# An antibody Fv against a bdelloid NHL repeat protein

The starting design was an antibody Fv that sat with both variable domains against an NHL repeat-containing protein from Bdelloidea. No measurements enter this account; all structures and effects were predicted.

Target: MKWVEGAKQGIVVAGGQGQGNGLTQLYCPQGVVVDQLGTVYVADQGNDRIMRWPKGATQGSAIVGGNGRGGQSNQLYGPVGLSFDRHGNLYVVDYGNHRVQEFNIDSNA

Starting design: VH: QITLKESGPTLVKPTQTLTLTCTFSGFSLSTDDEAVSWIRQPPGKALEWLASILGVDEKYYNPSLKSRLTVTKDTSKNQVVLTMTNMDPVDTATYYCARNENVYFGYWGQGTLVTVSS VL: DIQMTQSPSSLSTSVGDRVTITCRASQDMKGYFAWYQQKPGKAPKLLIYDATNLQSGVASRFSGSGSGTDFTFTISSLQPEDVATYFCQQFSFGLSTFGQGTKLEIK

Here is the predicted structure of the unmutated complex.
Amino acid sequence: MKWVEGAKQGIVVAGGQGQGNGLTQLYCPQGVVVDQLGTVYVADQGNDRIMRWPKGATQGSAIVGGNGRGGQSNQLYGPVGLSFDRHGNLYVVDYGNHRVQEFNIDSNA
Amino acid sequence: QITLKESGPTLVKPTQTLTLTCTFSGFSLSTDDEAVSWIRQPPGKALEWLASILGVDEKYYNPSLKSRLTVTKDTSKNQVVLTMTNMDPVDTATYYCARNENVYFGYWGQGTLVTVSS
Amino acid sequence: DIQMTQSPSSLSTSVGDRVTITCRASQDMKGYFAWYQQKPGKAPKLLIYDATNLQSGVASRFSGSGSGTDFTFTISSLQPEDVATYFCQQFSFGLSTFGQGTKLEIK
């Protein structure tokens, strides 16, 4: 089952501890996708990071970003979208760096 | 040195399609770390962002105008083309192209006034 | 969808005075915010980016502050060449929205 809505309605599956940059918090989140294992991925634009919430987790973890707003490989600048390709890779539109980044997701973790 | 210049018709009639070309130098859209945007300004009024195109061919449009706008690029000519359908007198404005600096507009062309009248 | 309220719509003051212009956004986008100067007949010029950062080549009398939904642009000591219209901009998920502008004049 794929959850399109994250912290904004229904059952809270990511965030839920108010606005901020902590591992239980989000800041202006946009873009939510869910993989086949029920892991939630969120574009946390306000913190310039992509967060991952395994099914049933009480804390998320950053898979990229959260290292300041910028153009380094571990940074994002205005991330705007998430999607999966046909192979299950996560694509991020990193708008402010004018690039699309691909992230291999460890579906066995 | 980065420069941008808008070109195209300065007078169009209502219902016609406007096509504007942005020709730029000092950078290329063949790489995936550049972006160009179109912004307009009716005389004496506020700026209005229209569209953006990234070197990775991702495109973004002002939602209120999206059905009328198309942005494309020709990387071999260092050009971006804006097409706006069904022009109306309220679309009379100066049209600018700009090179994005991250999510902002750091380098602007001089602009071209397009008048829409019968 | 972001709404921008910029105030005042016009301002007339003296050389040497401190100038303050404000923008209020309907949504908090964590400082994805900029200020532009536009002189008559010219393209806009980016002055402040990411709410507080001075663009390269811009005079130090210009500054930006604020967070959340409330942002302030300041000219510490107005100069004659600062006569212009000033615009704020916010970025939200690929979309850009400008304030309606503040026309600044000298008495």
């Amino acid at each position: 089952m794929k959850w399109v809505e994250g912290a904004k309605q229904g059952i809270v599956v990511a965030g839920g501890q108010g606005q901020g940059n902590g591992l239980t918090q989000l800041y202006c989140p946009q873009g939510v996708v869910v993989d086949q294992l029920g892991t939630v991925y969120v574009a946390d634009q306000g913190n310039d990071r992509i967060m991952r919430w395994p099914k049933g987790a009480t804390q998320g973890s950053a898979i990229v970003g959260g290292n300041g707003r910028g153009g380094q490989s571990n940074q994002l600048y205005g991330p705007v979208g998430l999607s999966f390709d046909r192979h299950g890779n996560l694509y991020v539109v990193d708008y402010g760096n004018h690039r699309v980044q691909e992230f291999n997701i460890d579906s066995n973790a | 040195q980065i420069t941008l210049k808008e070109s195209g018709p300065t007078l169009v009639k209502p219902t016609q399609t406007l096509t504007l070309t942005c020709t730029f130098s000092g950078f290329s859209l063949s790489t995936d770390d550049e972006a160009v945007s179109w912004i307009r300004q009716p005389p004496g009024k506020a700026l209005e962002w229209l569209a953006s195109i990234l070197g990775v061919d991702e495109k973004y449009y002002n939602p209120s105008l999206k059905s009328r706008l198309t942005v494309t690029k020709d990387t071999s000519k260092n050009q971006v083309v804006l097409t706006m359908t069904n022009m109306d007198p309220v679309d009379t404005a100066t049209y600018y192209c700009a090179r994005n600096e991250n999510v902002y507009f750091g380098y602007w062309g001089q602009g071209t006034l397009v008048t829409v009248s019968s | 969808d972001i709404q921008m309220t910029q105030s005042p719509s016009s301002l007339s003051t003296s050389v040497g005075d401190r100038v303050t212009i404000t923008c209020r956004a309907s949504q908090d986008m964590k400082g994805y915010f900029a200020w532009y100067q536009q002189k008559p007949g010219k393209a806009p010029k980016l002055l402040i980016y990411d709410a507080t950062n001075l663009q390269s080549g811009v005079a130090s009398r210009f500054s930006g502050s604020g967070s959340g939904t409330d942002f302030t642009f300041t000219i510490s000591s107005l100069q004659p060449e600062d006569v212009a219209t000033y615009f704020c901009q916010q970025f939200s998920f690929g979309l850009s929205t400008f304030g309606q502008g503040t026309k600044l004049e000298i008495k």

Numbering is sequential along each chain, not by an antibody scheme. Binder residues are marked VH or VL; unmarked residues are the target's.

The VH loops gathered around the target's Tyr95 and His98. VL Tyr32 lay among Gln45, Arg69, Tyr77 and Gly78, while VL Asp50 formed a salt bridge with Arg69. Each mutant was made from and compared with the baseline, meaning the best design up to that point.

## CDR-L1 and the CDR3 loops

The first mutant changed VL aspartate 28 to tyrosine and VL tyrosine 32 to alanine, and its predicted effect was to reduce binding. It could not be placed reliably on the target. Alanine cannot make VL Tyr32's hydrogen bonds to Asp48, Arg69 and the Gly78 backbone, a plausible cost, though VL Asp28 had also bonded to Tyr27.

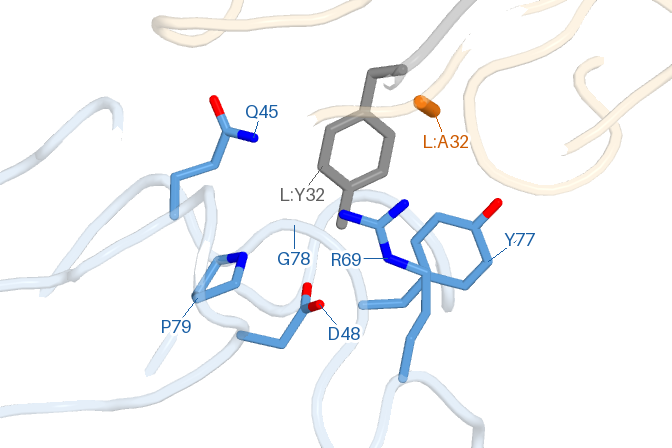
VL tyrosine 32 to alanine near Asp48, Arg69 and Tyr77, with the old side chain gray, the new one orange and target residues blue. Only one of the repeated predictions is pictured each time, with dashes for its possible hydrogen bonds; some don't hold up in repeat predictions, and the text doesn't count them.

With VH asparagine 100 to lysine and VL glycine 94 to arginine, computed affinity came out far behind the baseline. Both original residues had only grazed Tyr95. No dependable pose emerged, but two long, positive side chains may have been hard to accommodate around that ring.

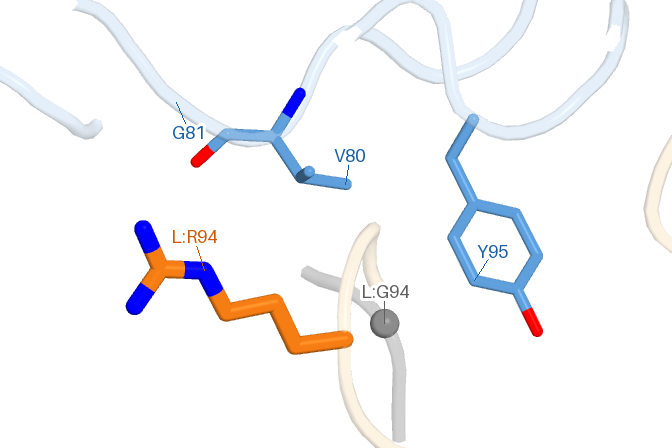
VL glycine 94 to arginine, laid onto the earlier pose, near target Val80 and Tyr95.

Following VH asparagine 100 to leucine and VL glycine 31 to aspartate, predicted affinity turned out far higher. VH Leu100 settled against Tyr95, and VL Asp31 formed a salt bridge with Arg69, which lost its bond to the VL Lys30 backbone. Hydrophobic contact with the ring and charge pairing with the arginine could both have helped. This became the baseline.

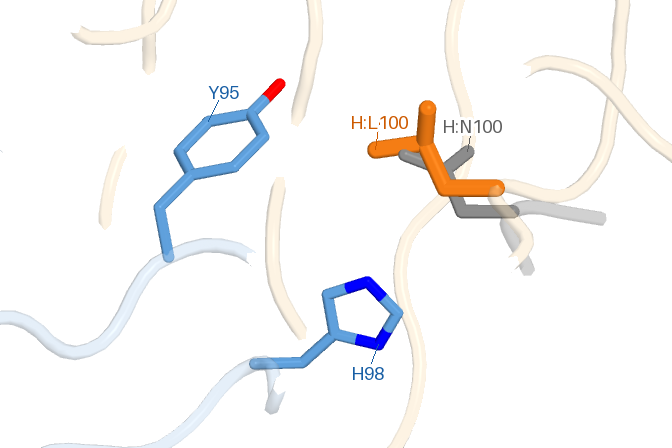
VH asparagine 100 to leucine beside target Tyr95 and His98.

## The Val80 and Gln30 surface

If VH tyrosine 60 was changed to phenylalanine and VL aspartate 31 to lysine, binding was expected to be poorer. VH Phe60 still met Val80 and Tyr95 and added Val93. The likelier problem was VL Lys31, which removed the salt bridge and put a like charge near Arg69.

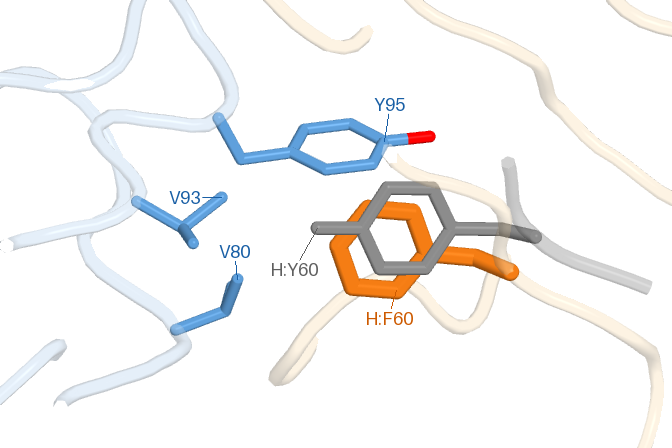
VH tyrosine 60 to phenylalanine beside target Val80, Val93 and Tyr95.

What VH tyrosine 60 to leucine and VL phenylalanine 93 to glycine did to modelled binding was improve it. VH Leu60 kept Tyr95 but left Val80. VL Gly93 gave up the ring's packing, yet its backbone bonded to Gln30 as well as Gln45, and VL Phe91 now reached Gln45. Removing bulk perhaps let the loop sit better. Both changes entered the baseline.

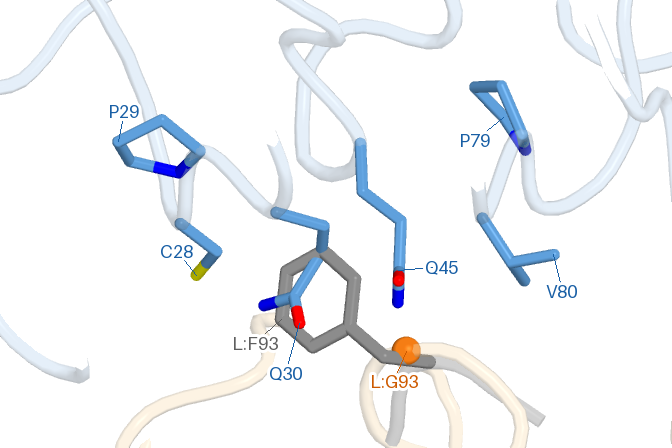
VL phenylalanine 93 to glycine near target Cys28, Gln30, Gln45 and Val80.

For VH alanine 35 to tryptophan with VL glycine 93 to tyrosine, predicted affinity came out behind. Both rings added contacts, VH Trp35 with Val93 and Tyr95, and VL Tyr93 with Cys28, Pro29, Ala43 and Val80. However, VH Ser52 and VH Leu54 stopped packing against Tyr95, and VH Asp33 lost its backbone bond to His98. The bulk may have displaced useful neighbours.

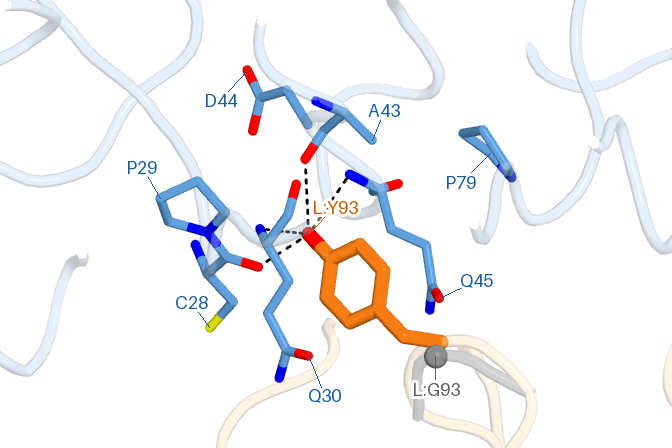
VL glycine 93 to tyrosine among target Cys28, Gln30, Ala43 and Gln45.

## The VH loops around Tyr95 and His98

After VH serine 37 to arginine and VH glutamate 58 to proline, computed affinity turned out far lower. VH Arg37 gained a hydrogen bond to Tyr95, but VH Pro58 lost the glutamate's hold on Tyr91 and Val100. VH Ser52 also left Tyr95, and VH Leu54 left His98, suggesting that the rigid proline or the long arginine had disturbed CDR-H2.

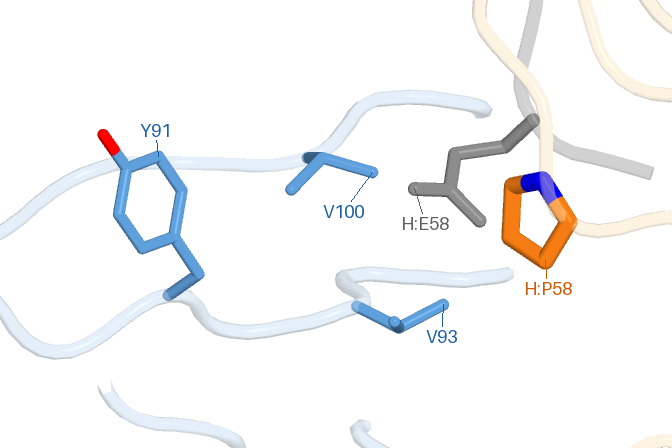
VH glutamate 58 to proline near target Tyr91, Val93 and Val100.

If VH glutamate 34 went to lysine and VH asparagine 102 to leucine, binding was predicted to be poorer. VH position 34 stayed at the fringe of His98. VH Leu102 still touched Tyr77 but lost the hydrogen bonds to the Gly96 backbone and His98, so this spot probably suited a polar residue.

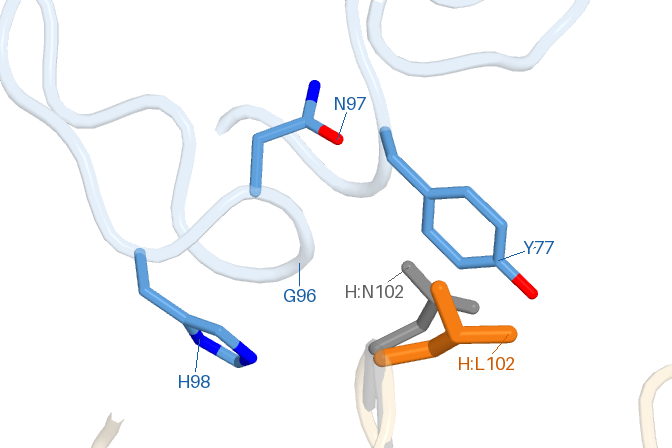
VH asparagine 102 to leucine near target Tyr77, Gly96 and His98.

Together, VH leucine 100 to glutamate and VH asparagine 102 to glycine reduced predicted binding. VH Glu100 hydrogen-bonded to Tyr95 but no longer reached His98, while VH Gly102 kept only its backbone bond to His98. Losing contact with Tyr77 and Gly96, or partly burying a charge, could have outweighed the new bond.

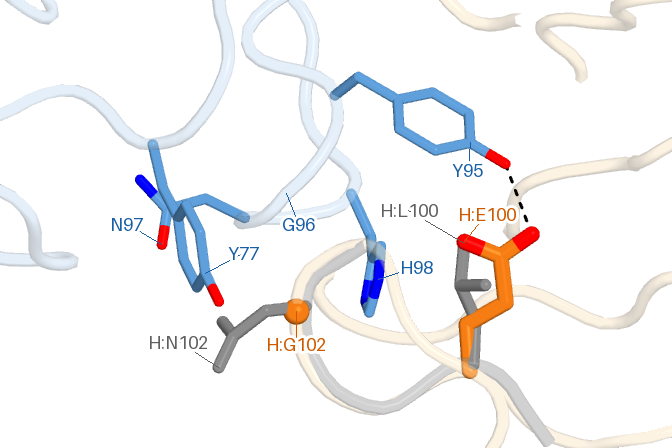
VH asparagine 102 to glycine and leucine 100 to glutamate near target Tyr77, Tyr95, Gly96 and His98.

The modelled affinity of the mutant with VH leucine 54 to histidine and VH leucine 100 to phenylalanine came out far behind. Both leucines had rested against Tyr95 and His98. Flat, rigid rings may have fitted there less well, but without a trustworthy pose the cause remained uncertain.

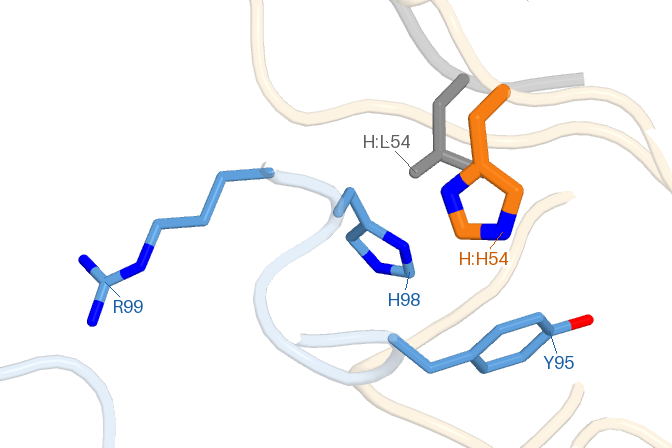
VH leucine 54 to histidine near target Tyr95, His98 and Arg99.

## The VL loops and their VH neighbours

Following VL methionine 29 to tyrosine and VL tyrosine 32 to tryptophan, predicted affinity turned out lower. VL Tyr29 preserved the contact with Cys28. VL Trp32 covered much the same site but lost Tyr77 and the hydrogen bonds to Asp48, Arg69 and Gly78. Aromatic bulk apparently could not replace tyrosine's hydroxyl.

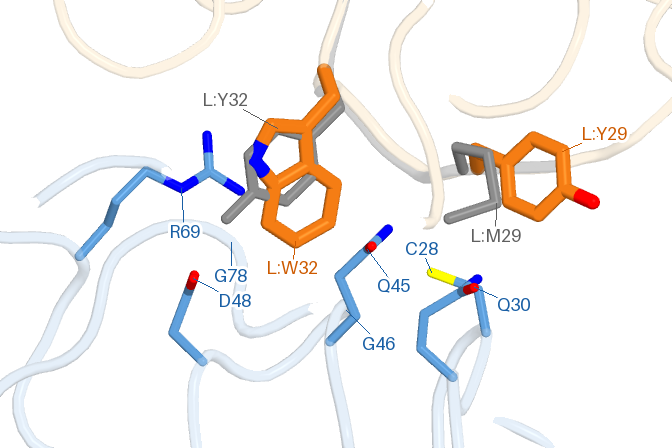
VL tyrosine 32 to tryptophan and methionine 29 to tyrosine near target Cys28, Asp48, Arg69 and Gly78.

If VH leucine 60 was changed to tyrosine and VL serine 96 to tyrosine, binding was expected to be better. VH Tyr60 regained Val80. VL Tyr96 leaned on Tyr95 and hydrogen-bonded to it, where serine had made no lasting target contact. Fuller enclosure of Tyr95 may explain the gain, despite some lost VH contacts. Both changes entered the baseline, restoring the starting residue at VH position 60.

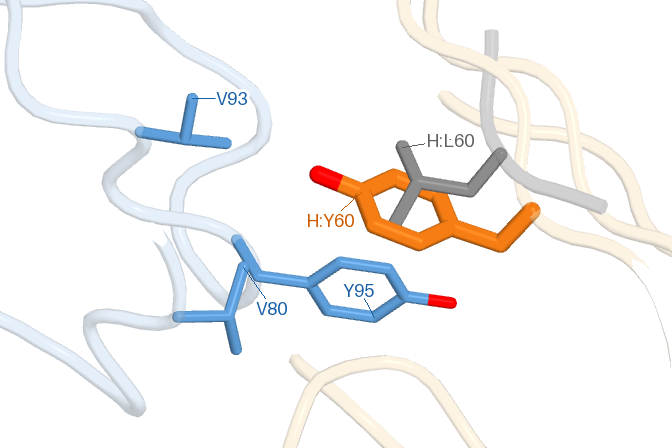
VH leucine 60 to tyrosine beside target Val80, Val93 and Tyr95.

What VH leucine 100 to alanine and VL lysine 30 to tyrosine did to computed binding was reduce it sharply. VH Ala100 no longer reached Tyr95. VL Tyr30 stayed against Tyr27 and Gly46 but lacked lysine's hydrogen bond to the Gly46 backbone, and VL Met29 came away from Cys28. Either change could have been costly.

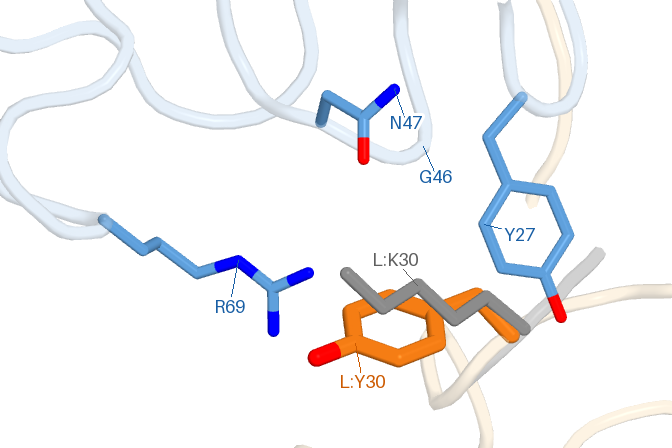
VL lysine 30 to tyrosine near target Tyr27, Gly46 and Arg69.

With VH aspartate 32 to histidine and VL glycine 93 to serine, predicted affinity came out behind. VH position 32 remained peripheral. VL Ser93 gained a hydrogen bond to Gln30, but VL Ser92 lost its own, and VL Tyr32 slipped off Gln45. Even a small side chain here may have unsettled its surroundings.

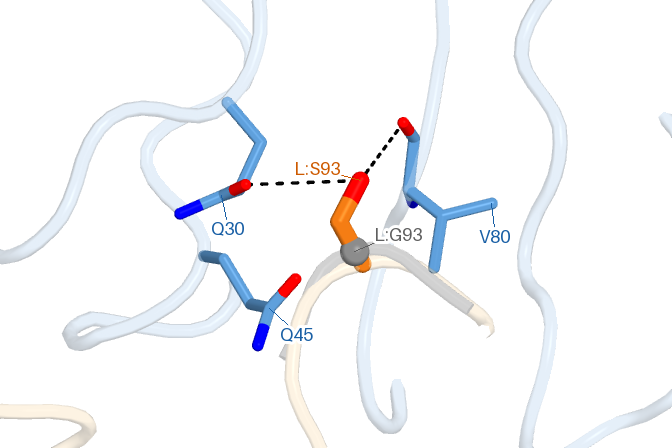
VL glycine 93 to serine near target Gln30, Gln45 and Val80.

After VH leucine 100 to tyrosine and VL aspartate 28 to tyrosine, modelled affinity turned out far lower. VH Tyr100 bonded to Tyr95 and touched His98, but those residues lost their bonds to VH Ser52 and VH Asp33, possibly through crowding. VL Tyr28 merely lay against Gln19, whereas aspartate had hydrogen-bonded to both Gln19 and Tyr27.

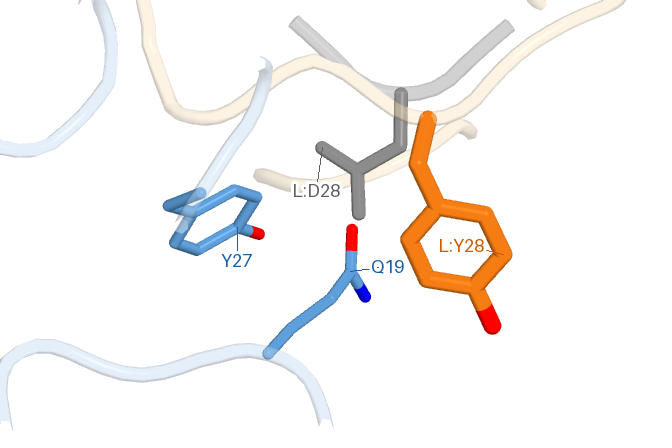
VL aspartate 28 to tyrosine beside target Gln19 and Tyr27.

If VH tyrosine 60 went to alanine and VH asparagine 102 to histidine, binding was predicted to be poorer. VH His102 reproduced the asparagine's contacts. VH Ala60 lost both Val80 and Tyr95, making the missing ring the more plausible cause.

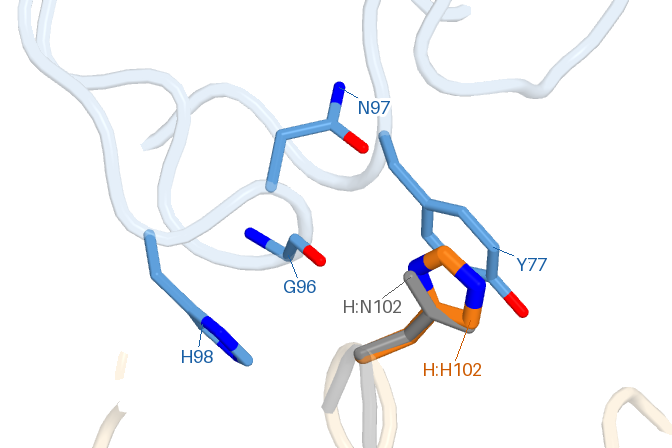
VH asparagine 102 to histidine near target Tyr77, Gly96 and His98.

## The whole interface

The best design carried VH asparagine 100 to leucine, VL glycine 31 to aspartate, VL phenylalanine 93 to glycine and VL serine 96 to tyrosine. Its predicted binding was far better than the start's, and its interface was modelled with confidence.

Best design: VH: QITLKESGPTLVKPTQTLTLTCTFSGFSLSTDDEAVSWIRQPPGKALEWLASILGVDEKYYNPSLKSRLTVTKDTSKNQVVLTMTNMDPVDTATYYCARLENVYFGYWGQGTLVTVSS VL: DIQMTQSPSSLSTSVGDRVTITCRASQDMKDYFAWYQQKPGKAPKLLIYDATNLQSGVASRFSGSGSGTDFTFTISSLQPEDVATYFCQQFSGGLYTFGQGTKLEIK

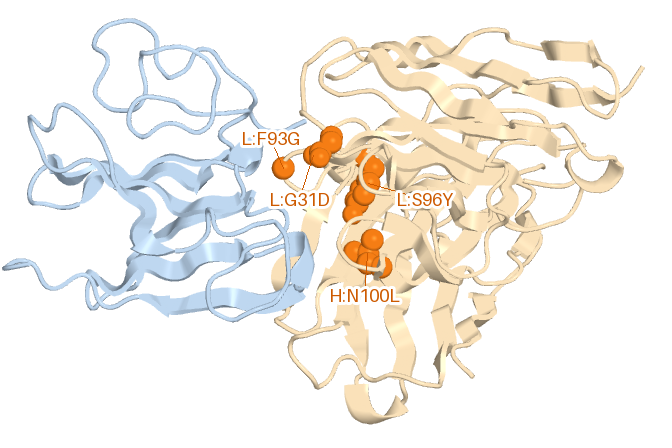
The whole final complex, with the target pale blue, the binder pale orange and side chains that differ from the start as orange spheres.

Because changes came in pairs, preferences at single positions remain inferences. Around the target's Tyr95 and His98, the predictions favored leucines at VH 54 and 100, tyrosines at VH 60 and VL 96, and a hydrogen-bonding side chain such as asparagine at VH 102. Around Arg69, they favored acids at VL 31 and 50, with tyrosine at VL 32 supplying both ring and hydroxyl. VL Asp28 and VL Lys30 provided polar contacts near Tyr27, and glycine suited VL 93, where the backbone met Gln45.

The predictions went against mutants with positive charge at VL 31 or 94, added side chains at VL 93, proline at VH 58, or charged, aromatic or very small residues at VH 100. They generally favored filling space around Tyr95 while preserving the neighbouring hydrogen bonds over adding bulk that displaced them.